How can an antibody grip a surface that mixes greasy side chains with charges and exposed backbone? Nonpolar groups favor burial, while polar groups need new partners when they give up water. That is the problem at this site of helices and loops on an anti-sigma factor antagonist from Thermoleophilia.

Target sequence: MALNVSSERRGDVLVLALTGELDIYTVPSFRETVDRLAKDEPGIMLDLEAVSLIDSSGLGALVSLANQVGERDGQLGLLCPQQSLRRVFEITGLRRAFTFGTTFDELTAAMDRTREGTSNPA

Starting antibody Fv: VH: EVKLVESGEGLVKPGGSLKLSCAASGFTFSSYDMSWVRQTPEKRLDWVAYIYDDGSETYYADTVKGRFTISRDNARNTLYLQMSSLKSEDTAMYYCTRFDTDRYLVGLDVWGTGTTVTVSS VL: DIVMTQSQKFMSTSVGDRVSVTCKASQNIAIFLAWYQQKSGQSPKVVIYSGSNRASGVPDRFTGSGSGTDFTLTISNVQSEDLAEYFCHQYNTLPRTFGGGTKLEIK

A model of the two together, with the target as the first chain:
Amino acid sequence: MALNVSSERRGDVLVLALTGELDIYTVPSFRETVDRLAKDEPGIMLDLEAVSLIDSSGLGALVSLANQVGERDGQLGLLCPQQSLRRVFEITGLRRAFTFGTTFDELTAAMDRTREGTSNPA
Amino acid sequence: EVKLVESGEGLVKPGGSLKLSCAASGFTFSSYDMSWVRQTPEKRLDWVAYIYDDGSETYYADTVKGRFTISRDNARNTLYLQMSSLKSEDTAMYYCTRFDTDRYLVGLDVWGTGTTVTVSS
Amino acid sequence: DIVMTQSQKFMSTSVGDRVSVTCKASQNIAIFLAWYQQKSGQSPKVVIYSGSNRASGVPDRFTGSGSGTDFTLTISNVQSEDLAEYFCHQYNTLPRTFGGGTKLEIK
Repeated sequence: MALNVSSERRGDVLVLALTGELDIYTVPSFRETVDRLAKDEPGIMLDLEAVSLIDSSGLGALVSLANQVGERDGQLGLLCPQQSLRRVFEITGLRRAFTFGTTFDELTAAMDRTREGTSNPA
Repeated sequence: EVKLVESGEGLVKPGGSLKLSCAASGFTFSSYDMSWVRQTPEKRLDWVAYIYDDGSETYYADTVKGRFTISRDNARNTLYLQMSSLKSEDTAMYYCTRFDTDRYLVGLDVWGTGTTVTVSS
Repeated sequence: DIVMTQSQKFMSTSVGDRVSVTCKASQNIAIFLAWYQQKSGQSPKVVIYSGSNRASGVPDRFTGSGSGTDFTLTISNVQSEDLAEYFCHQYNTLPRTFGGGTKLEIK
């Protein structure tokens, strides 16, 4: 049931490291924590390495966050080294809705490409 | 103008085969996952198949698995559906659809004009 | 398979009225629901995605609401051009499934 969120600034990006489960029970606290920590941030990375489960409510929360960040011309990246977790996005058809990376450097490069491609990513 | 145009309509007997094509224009085809959706004479919409933007993964409805093959040619901006072992229940209008995965917008945002497949003895 | 139920097959209304089309999922699909409009002789067109987001070019009178299992498409100030069949569609889980449709008739 528990979800822990820690934060670290790395350059122009706020990294939010998640540990535990992102599901129907933890989404409310996730939204509140992100609103508090990252409300005005132009670049956010969610580090999902220590996430054991994302259900459909968790995916919905990530979509909502991506929309909020996009509305302020910001960027959201998902650091997702676990193949099993990436499959959750593939099954739901969301694999291309987000910017993914398996390492910090890979994700940073992917986020840079999206920003350079204008305010409307290709 | 973003556009999808299907072709390959036909009347076939049960057990027969037919290949549908969908020509895409007005967008970067290779950047989008694509899907086939069919509409039965009763107006029911059935998802048929899905393919990744690079063609690396495909998914099928259970009712067509093993009989239909979705494929794409990104150099020619064309989506295909190879149908075999056709049954009367495959009779439908077949739509080529673009699955929107950009900008957090998730859904079938562009539909083609449709092409009719009739399976009748 | 997730069954999408639209209990109202037909609805009749007048220009200027407010109408609500309902859709129920057999299990939780969070926000992964879209609404499609299909006018006679035309292909379906997305009007709402992710439960409540209007697609480009869709008038403000179209509003999507709900999450989880119960979803509603509301059309306020109905116009004659809103005559169509409306389908809900879930993309939370494979196979992706559609509701049976609701045909809106304008008097």

Numbering is sequential along each chain, rather than by an antibody scheme. All structures and binding effects here are computed, not measured.

## Trial 1: CDR-H2 and CDR-L3

What do heavy-chain Tyr52His and Asp53Asn do alongside light-chain Tyr91Phe? They are predicted to boost binding, and become the running best. The start has no reliable placement on the target. Now heavy-chain His52 rests against target Glu90 and Arg95, heavy-chain Asn53 hydrogen-bonds to that arginine, and light-chain Phe91 grazes target Thr92. No single replacement can take the credit.

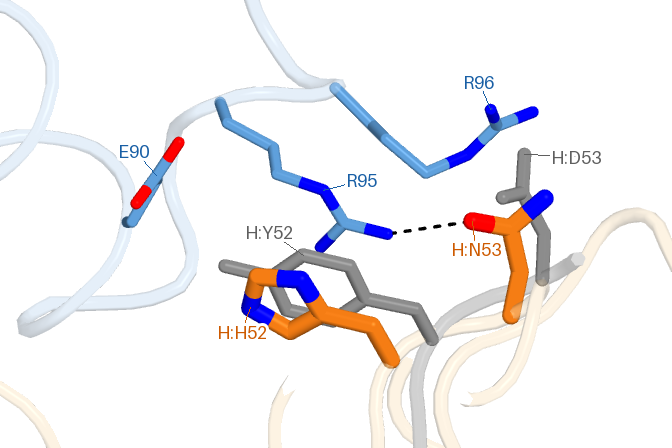
Heavy-chain Tyr52His and Asp53Asn, old side chains gray and new orange, with target Glu90, Arg95 and Arg96 in blue. Here and below, any dashes link polar atoms that lie close in one sampled model; only those that persist from model to model count as bonds in the text.

## Trial 2: Two aromatic rings

What about heavy-chain Tyr104Gly in CDR-H3 with light-chain Phe32Asp in CDR-L1? The modelled interaction gets far weaker. The tyrosine lay against target Val63, Ala66 and Asn67, and the phenylalanine against target Leu59, Gly60, Val63 and Leu94. The variant cannot be placed reliably, plausibly because it loses this nonpolar cover.

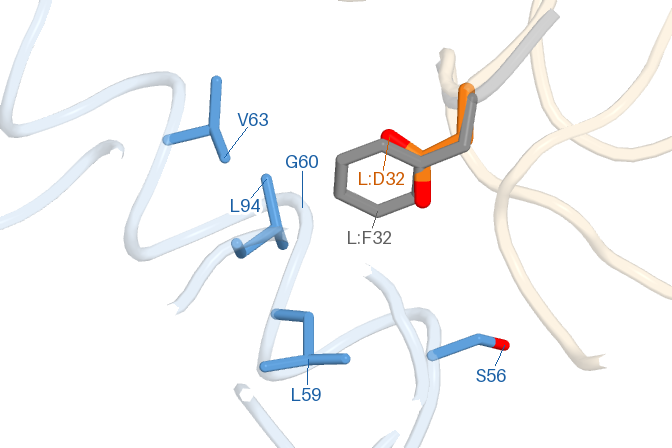
Light-chain Phe32Asp, overlaid on the earlier pose, with target Leu59, Val63 and Leu94.

## Trial 3: An isomer in CDR-L3

Does moving a branch with light-chain Leu94Ile matter? It is predicted to be harmless but no help, and is not kept. Its contact with target Ile91 thins, while other light-chain contacts shift from target Gly60 and Val63 toward Ser56.

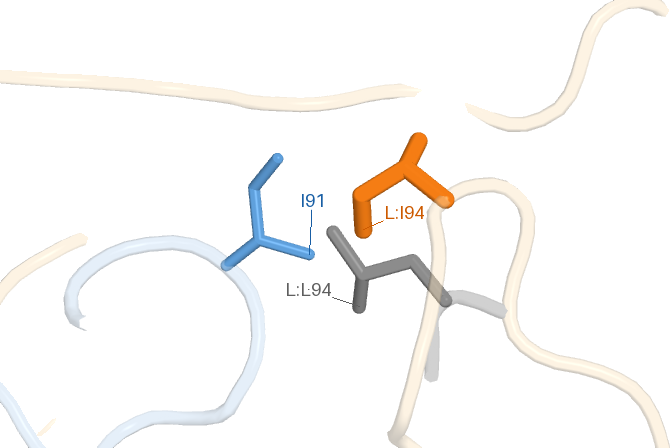
Light-chain Leu94Ile with target Ile91.

## Trial 4: Bulk in CDR-H2 and CDR-L1

How do heavy-chain His52Tyr and light-chain Ala30Leu fare? The pair is predicted to bind far worse. The histidine met target Glu90 and Arg95, and the alanine target Ser56; now no dependable pose emerges. Either larger side chain might crowd the interface.

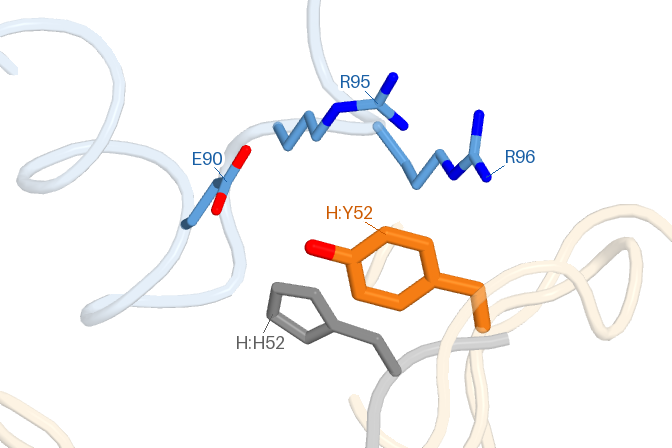
Heavy-chain His52Tyr with target Glu90, Arg95 and Arg96.

## Trial 5: CDR-H2 and CDR-H3

What follows from heavy-chain Tyr50Phe, Asp102Ser and Arg103Lys? Predicted binding is about unchanged, and the running best stays. The old side chains at most brushed the target and the new ones make no steady contact, so probably little is at stake.

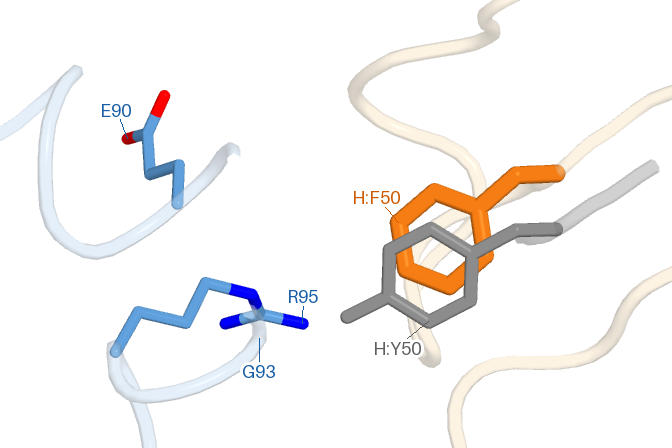
Heavy-chain Tyr50Phe with target Glu90, Gly93 and Arg95.

## Trial 6: A charge in CDR-H3

And heavy-chain Arg103Leu? It is predicted to diminish binding, and the pose becomes uncertain. Contacts do not explain this, since the arginine had no steady target partner. Lysine was tolerated in trial 5, so charge or polarity may matter.

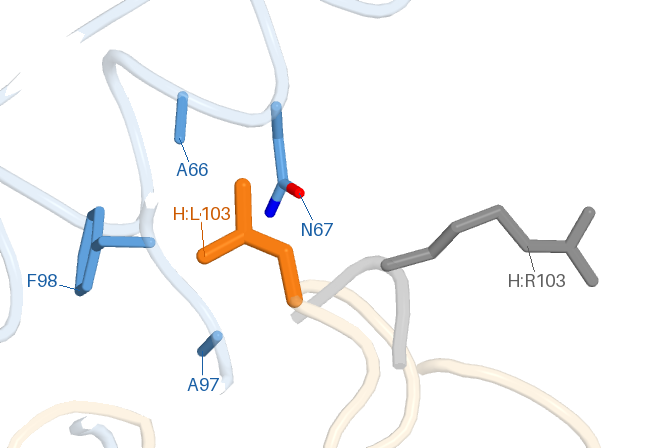
Heavy-chain Arg103Leu, overlaid on the earlier pose, with target Ala66, Asn67 and Ala97.

## Trial 7: Ring to amide

Does heavy-chain Tyr50Gln in CDR-H2 make a difference? The modelled interaction stays about level, and the replacement is set aside. Faint contacts with target Glu90, Gly93 and Arg95 disappear, suggesting that they contribute little.

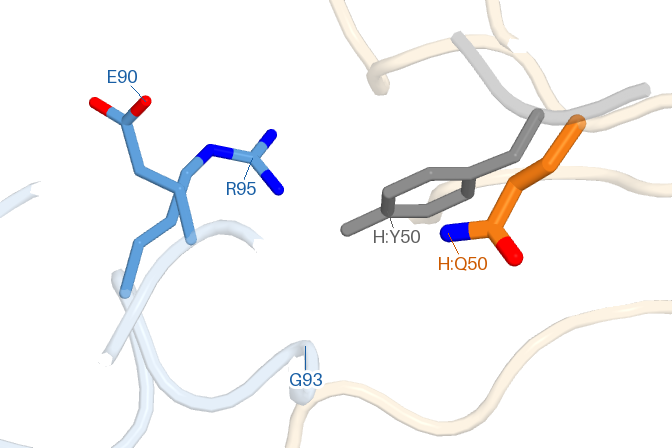
Heavy-chain Tyr50Gln with target Glu90, Gly93 and Arg95.

## Trial 8: Amide to hydroxyl

What does light-chain Asn92Ser do in CDR-L3? It is predicted to be helpful, and joins the running best. Asparagine only skimmed target Ser56 and Thr92, whereas the shorter serine hydrogen-bonds to Ser56. Heavy-chain His52 also gains a hydrogen bond to the target's Glu90 backbone, and heavy-chain Tyr59 meets target Ile91. Some packing at target Val63 and Gly93 goes, so the benefit may reflect a wider resettling.

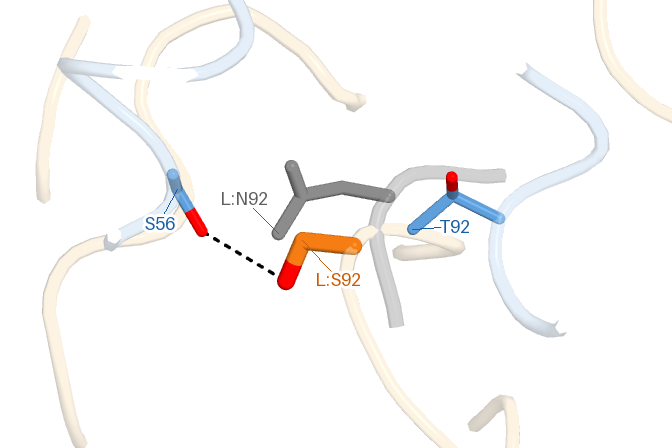
Light-chain Asn92Ser with target Ser56 and Thr92.

## Trial 9: Two asparagines

What if heavy-chain Tyr104Asn accompanies light-chain Ser92Asn? This is expected to be a much weaker binder. The hydrogen bonds just gained to target Ser56 and Glu90 vanish. Heavy-chain position 104 now lacks steady contact with either side chain, which points toward the light-chain reversal without isolating it.

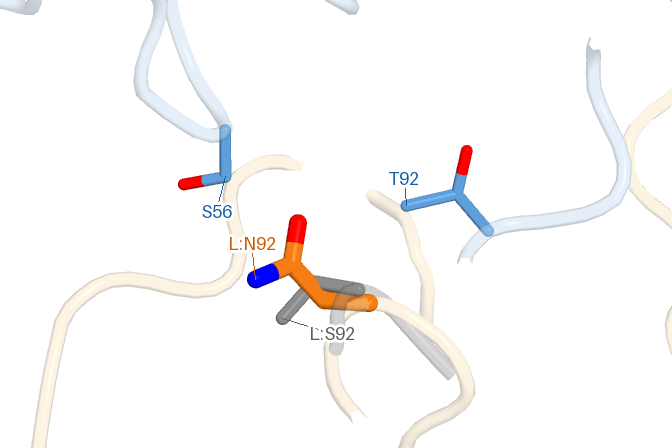
Light-chain Ser92Asn with target Ser56 and Thr92.

## Trial 10: Ring to cation

How does light-chain Phe32Arg compare? It is predicted to diminish binding sharply, leaving no trustworthy pose. The ring sat against target Ser56, Leu59 and Leu94. As with aspartate earlier, burying a charge beside leucines is probably costly.

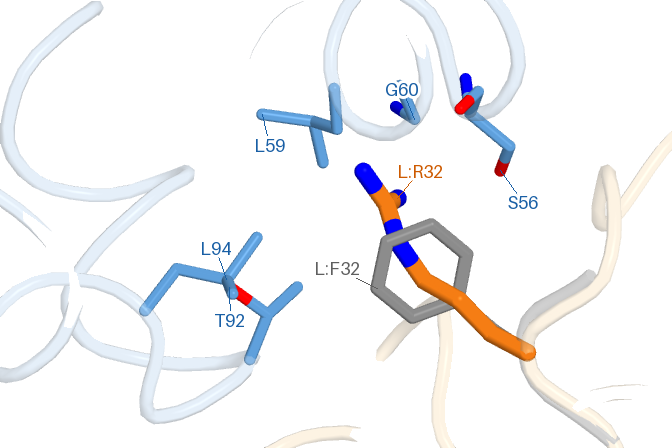
Light-chain Phe32Arg, overlaid on the earlier pose, with target Ser56, Leu59 and Leu94.

## Trial 11: All three heavy-chain loops

What comes of heavy-chain Ser31Asn, Tyr59Arg and Leu105Phe? The design is predicted to bind far worse. These positions supplied, respectively, a backbone hydrogen bond to target Arg96 and packing against target Ile91 and Val63. With the new placement uncertain and three changes made, the blame cannot be assigned.

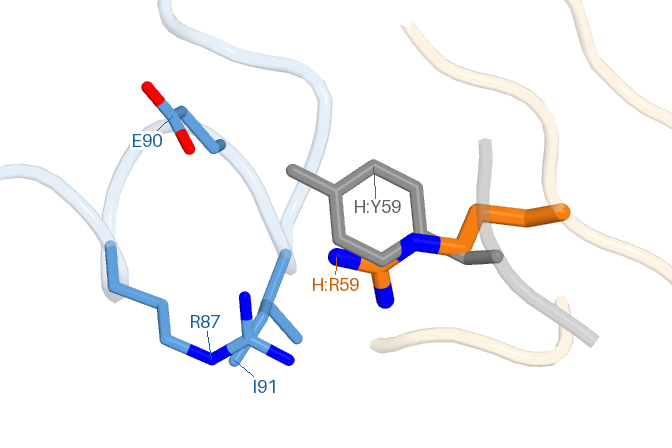
Heavy-chain Tyr59Arg with target Arg87, Glu90 and Ile91.

## Trial 12: An indole in CDR-L1

What does light-chain Ile29Trp bring? It is predicted to be very harmful. Isoleucine only grazed target Ser56, yet the variant finds no convincing pose. Perhaps the large ring clashes or reshapes the loop.

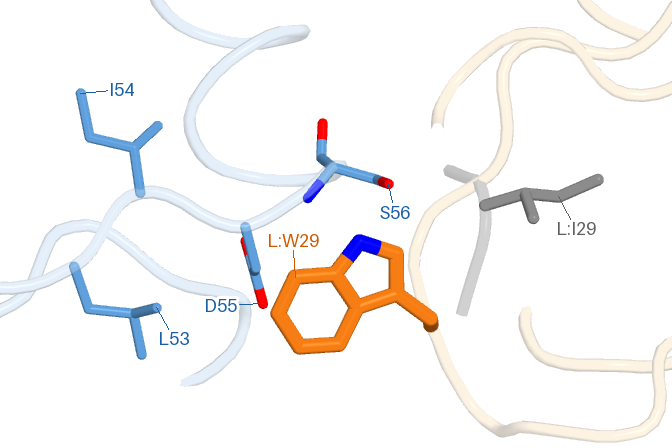
Light-chain Ile29Trp, overlaid on the earlier pose, with target Asp55 and Ser56.

## Trial 13: Neighbors in CDR-L1

What about light-chain Asn28Tyr with Ile29Asn? The modelled interaction gets weaker. Light-chain Asn28 hydrogen-bonded to target Ser56 and Ser57; tyrosine offers only packing, against target Ile24 and Ser57. Its neighbor still just brushes Ser56. Light-chain Ser92 also loses its bond to that serine, and a new backbone bond from light-chain Ala30 apparently cannot compensate.

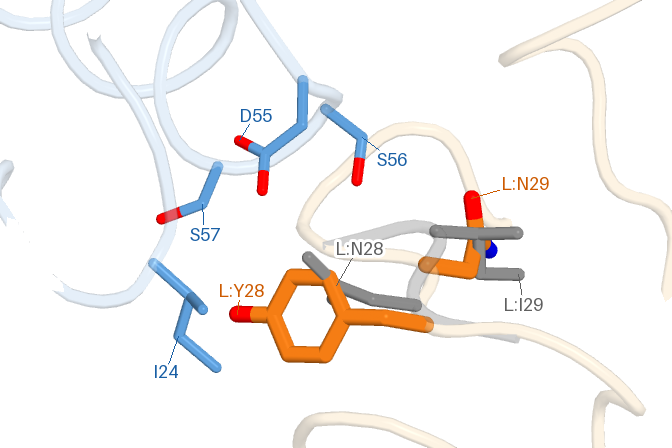
Light-chain Asn28Tyr and Ile29Asn with target Ile24, Ser56 and Ser57.

## Trial 14: Methyl to amide

How does light-chain Ala30Gln fare? It is expected to give a far weaker binder. Alanine nestled against target Ser56, while the glutamine variant has no reliable placement. Together with leucine in trial 4, this suggests limited room.

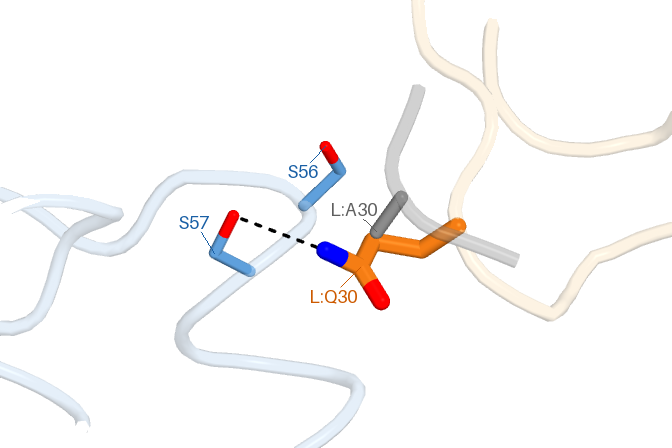
Light-chain Ala30Gln with target Ser56 and Ser57.

## Trial 15: CDR-H3 and CDR-L3

What happens when heavy-chain Tyr104Lys joins light-chain Leu94Ile? The modelled interaction gets stronger, and both enter the running best. Isoleucine keeps leucine's contact with target Ile91, and lysine, like tyrosine, has no steady partner. Heavy-chain Arg103 gains packing against target Ala66, while light-chain Ser92 loses its bond to target Ser56. Trial 3 hints that lysine matters, but it tested isoleucine in a different background.

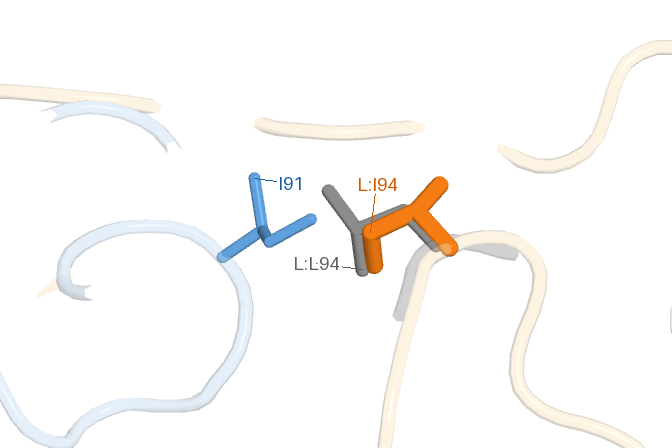
Light-chain Leu94Ile with target Ile91.

## Trial 16: Charges in CDR-H1 and CDR-L3

What do heavy-chain Ser31Asp and Asp33Tyr do with light-chain Arg96His? They are predicted to diminish binding greatly. Heavy-chain Ser31 had a backbone hydrogen bond to target Arg96, heavy-chain Asp33 a salt bridge to target Arg95, and light-chain Arg96 a hydrogen bond to the target's Ile91 backbone. Disturbing any of these could explain why no dependable pose remains.

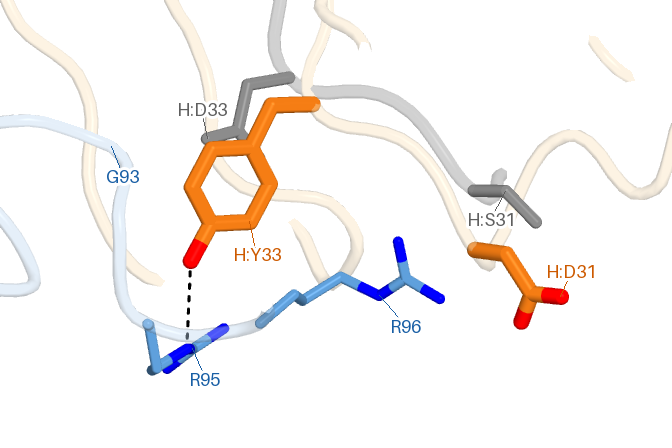
Heavy-chain Asp33Tyr and Ser31Asp with target Gly93, Arg95 and Arg96.

## Trial 17: One methylene

Does heavy-chain Asp33Glu change anything? Yes, it is predicted to bind far worse. The salt bridge to target Arg95 survives, and heavy-chain Asp54 adds another, but heavy-chain Phe99 loses its packing against target Thr92. The longer acid may push the surfaces out of register.

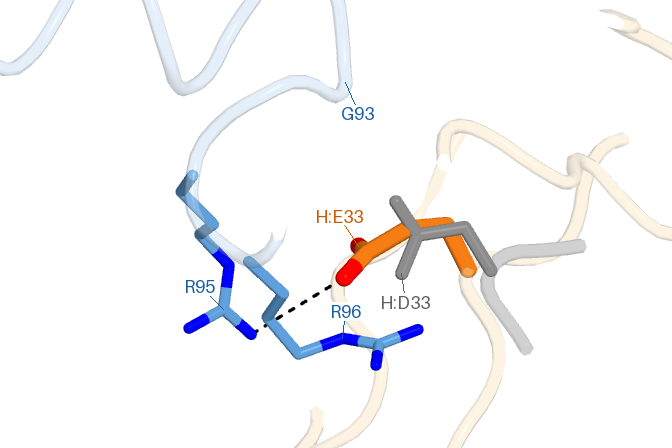
Heavy-chain Asp33Glu with target Gly93, Arg95 and Arg96.

## What the target wants

The overall best comes from trial 15 and is predicted to bind far better than the start, with a confidently modelled interface. It carries heavy-chain Tyr52His, Asp53Asn and Tyr104Lys, and light-chain Tyr91Phe, Asn92Ser and Leu94Ile.

Final sequence: VH: EVKLVESGEGLVKPGGSLKLSCAASGFTFSSYDMSWVRQTPEKRLDWVAYIHNDGSETYYADTVKGRFTISRDNARNTLYLQMSSLKSEDTAMYYCTRFDTDRKLVGLDVWGTGTTVTVSS VL: DIVMTQSQKFMSTSVGDRVSVTCKASQNIAIFLAWYQQKSGQSPKVVIYSGSNRASGVPDRFTGSGSGTDFTLTISNVQSEDLAEYFCHQFSTIPRTFGGGTKLEIK

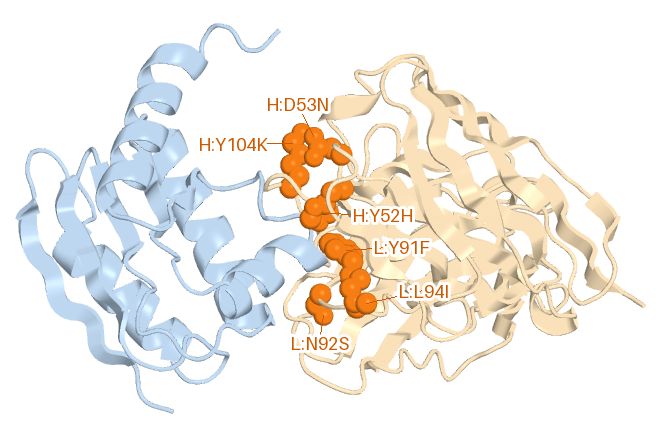
The final complex, target pale blue and binder pale orange, with side chains that differ from the start as orange spheres.

The predictions favor surrounding target Arg95 with a short acid and polar partners: heavy-chain Asp33, His52 and Asn53. They favor nonpolar cover from light-chain Phe32 and heavy-chain Leu105 over target Leu59, Val63 and Leu94, and from heavy-chain Tyr59 and light-chain Ile94 over target Ile91. Exposed target backbone takes hydrogen bonds from heavy-chain Thr101 and Arg103 and light-chain Arg96. Near target Ser56 and Ser57, compact residues are preferred: light-chain Asn28, Ala30 and Ser92.

The predictions disfavor charge at light-chain position 32, extra bulk at light-chain positions 29 and 30, leucine at heavy-chain position 103, and a longer acid at heavy-chain position 33, even with its salt bridge intact.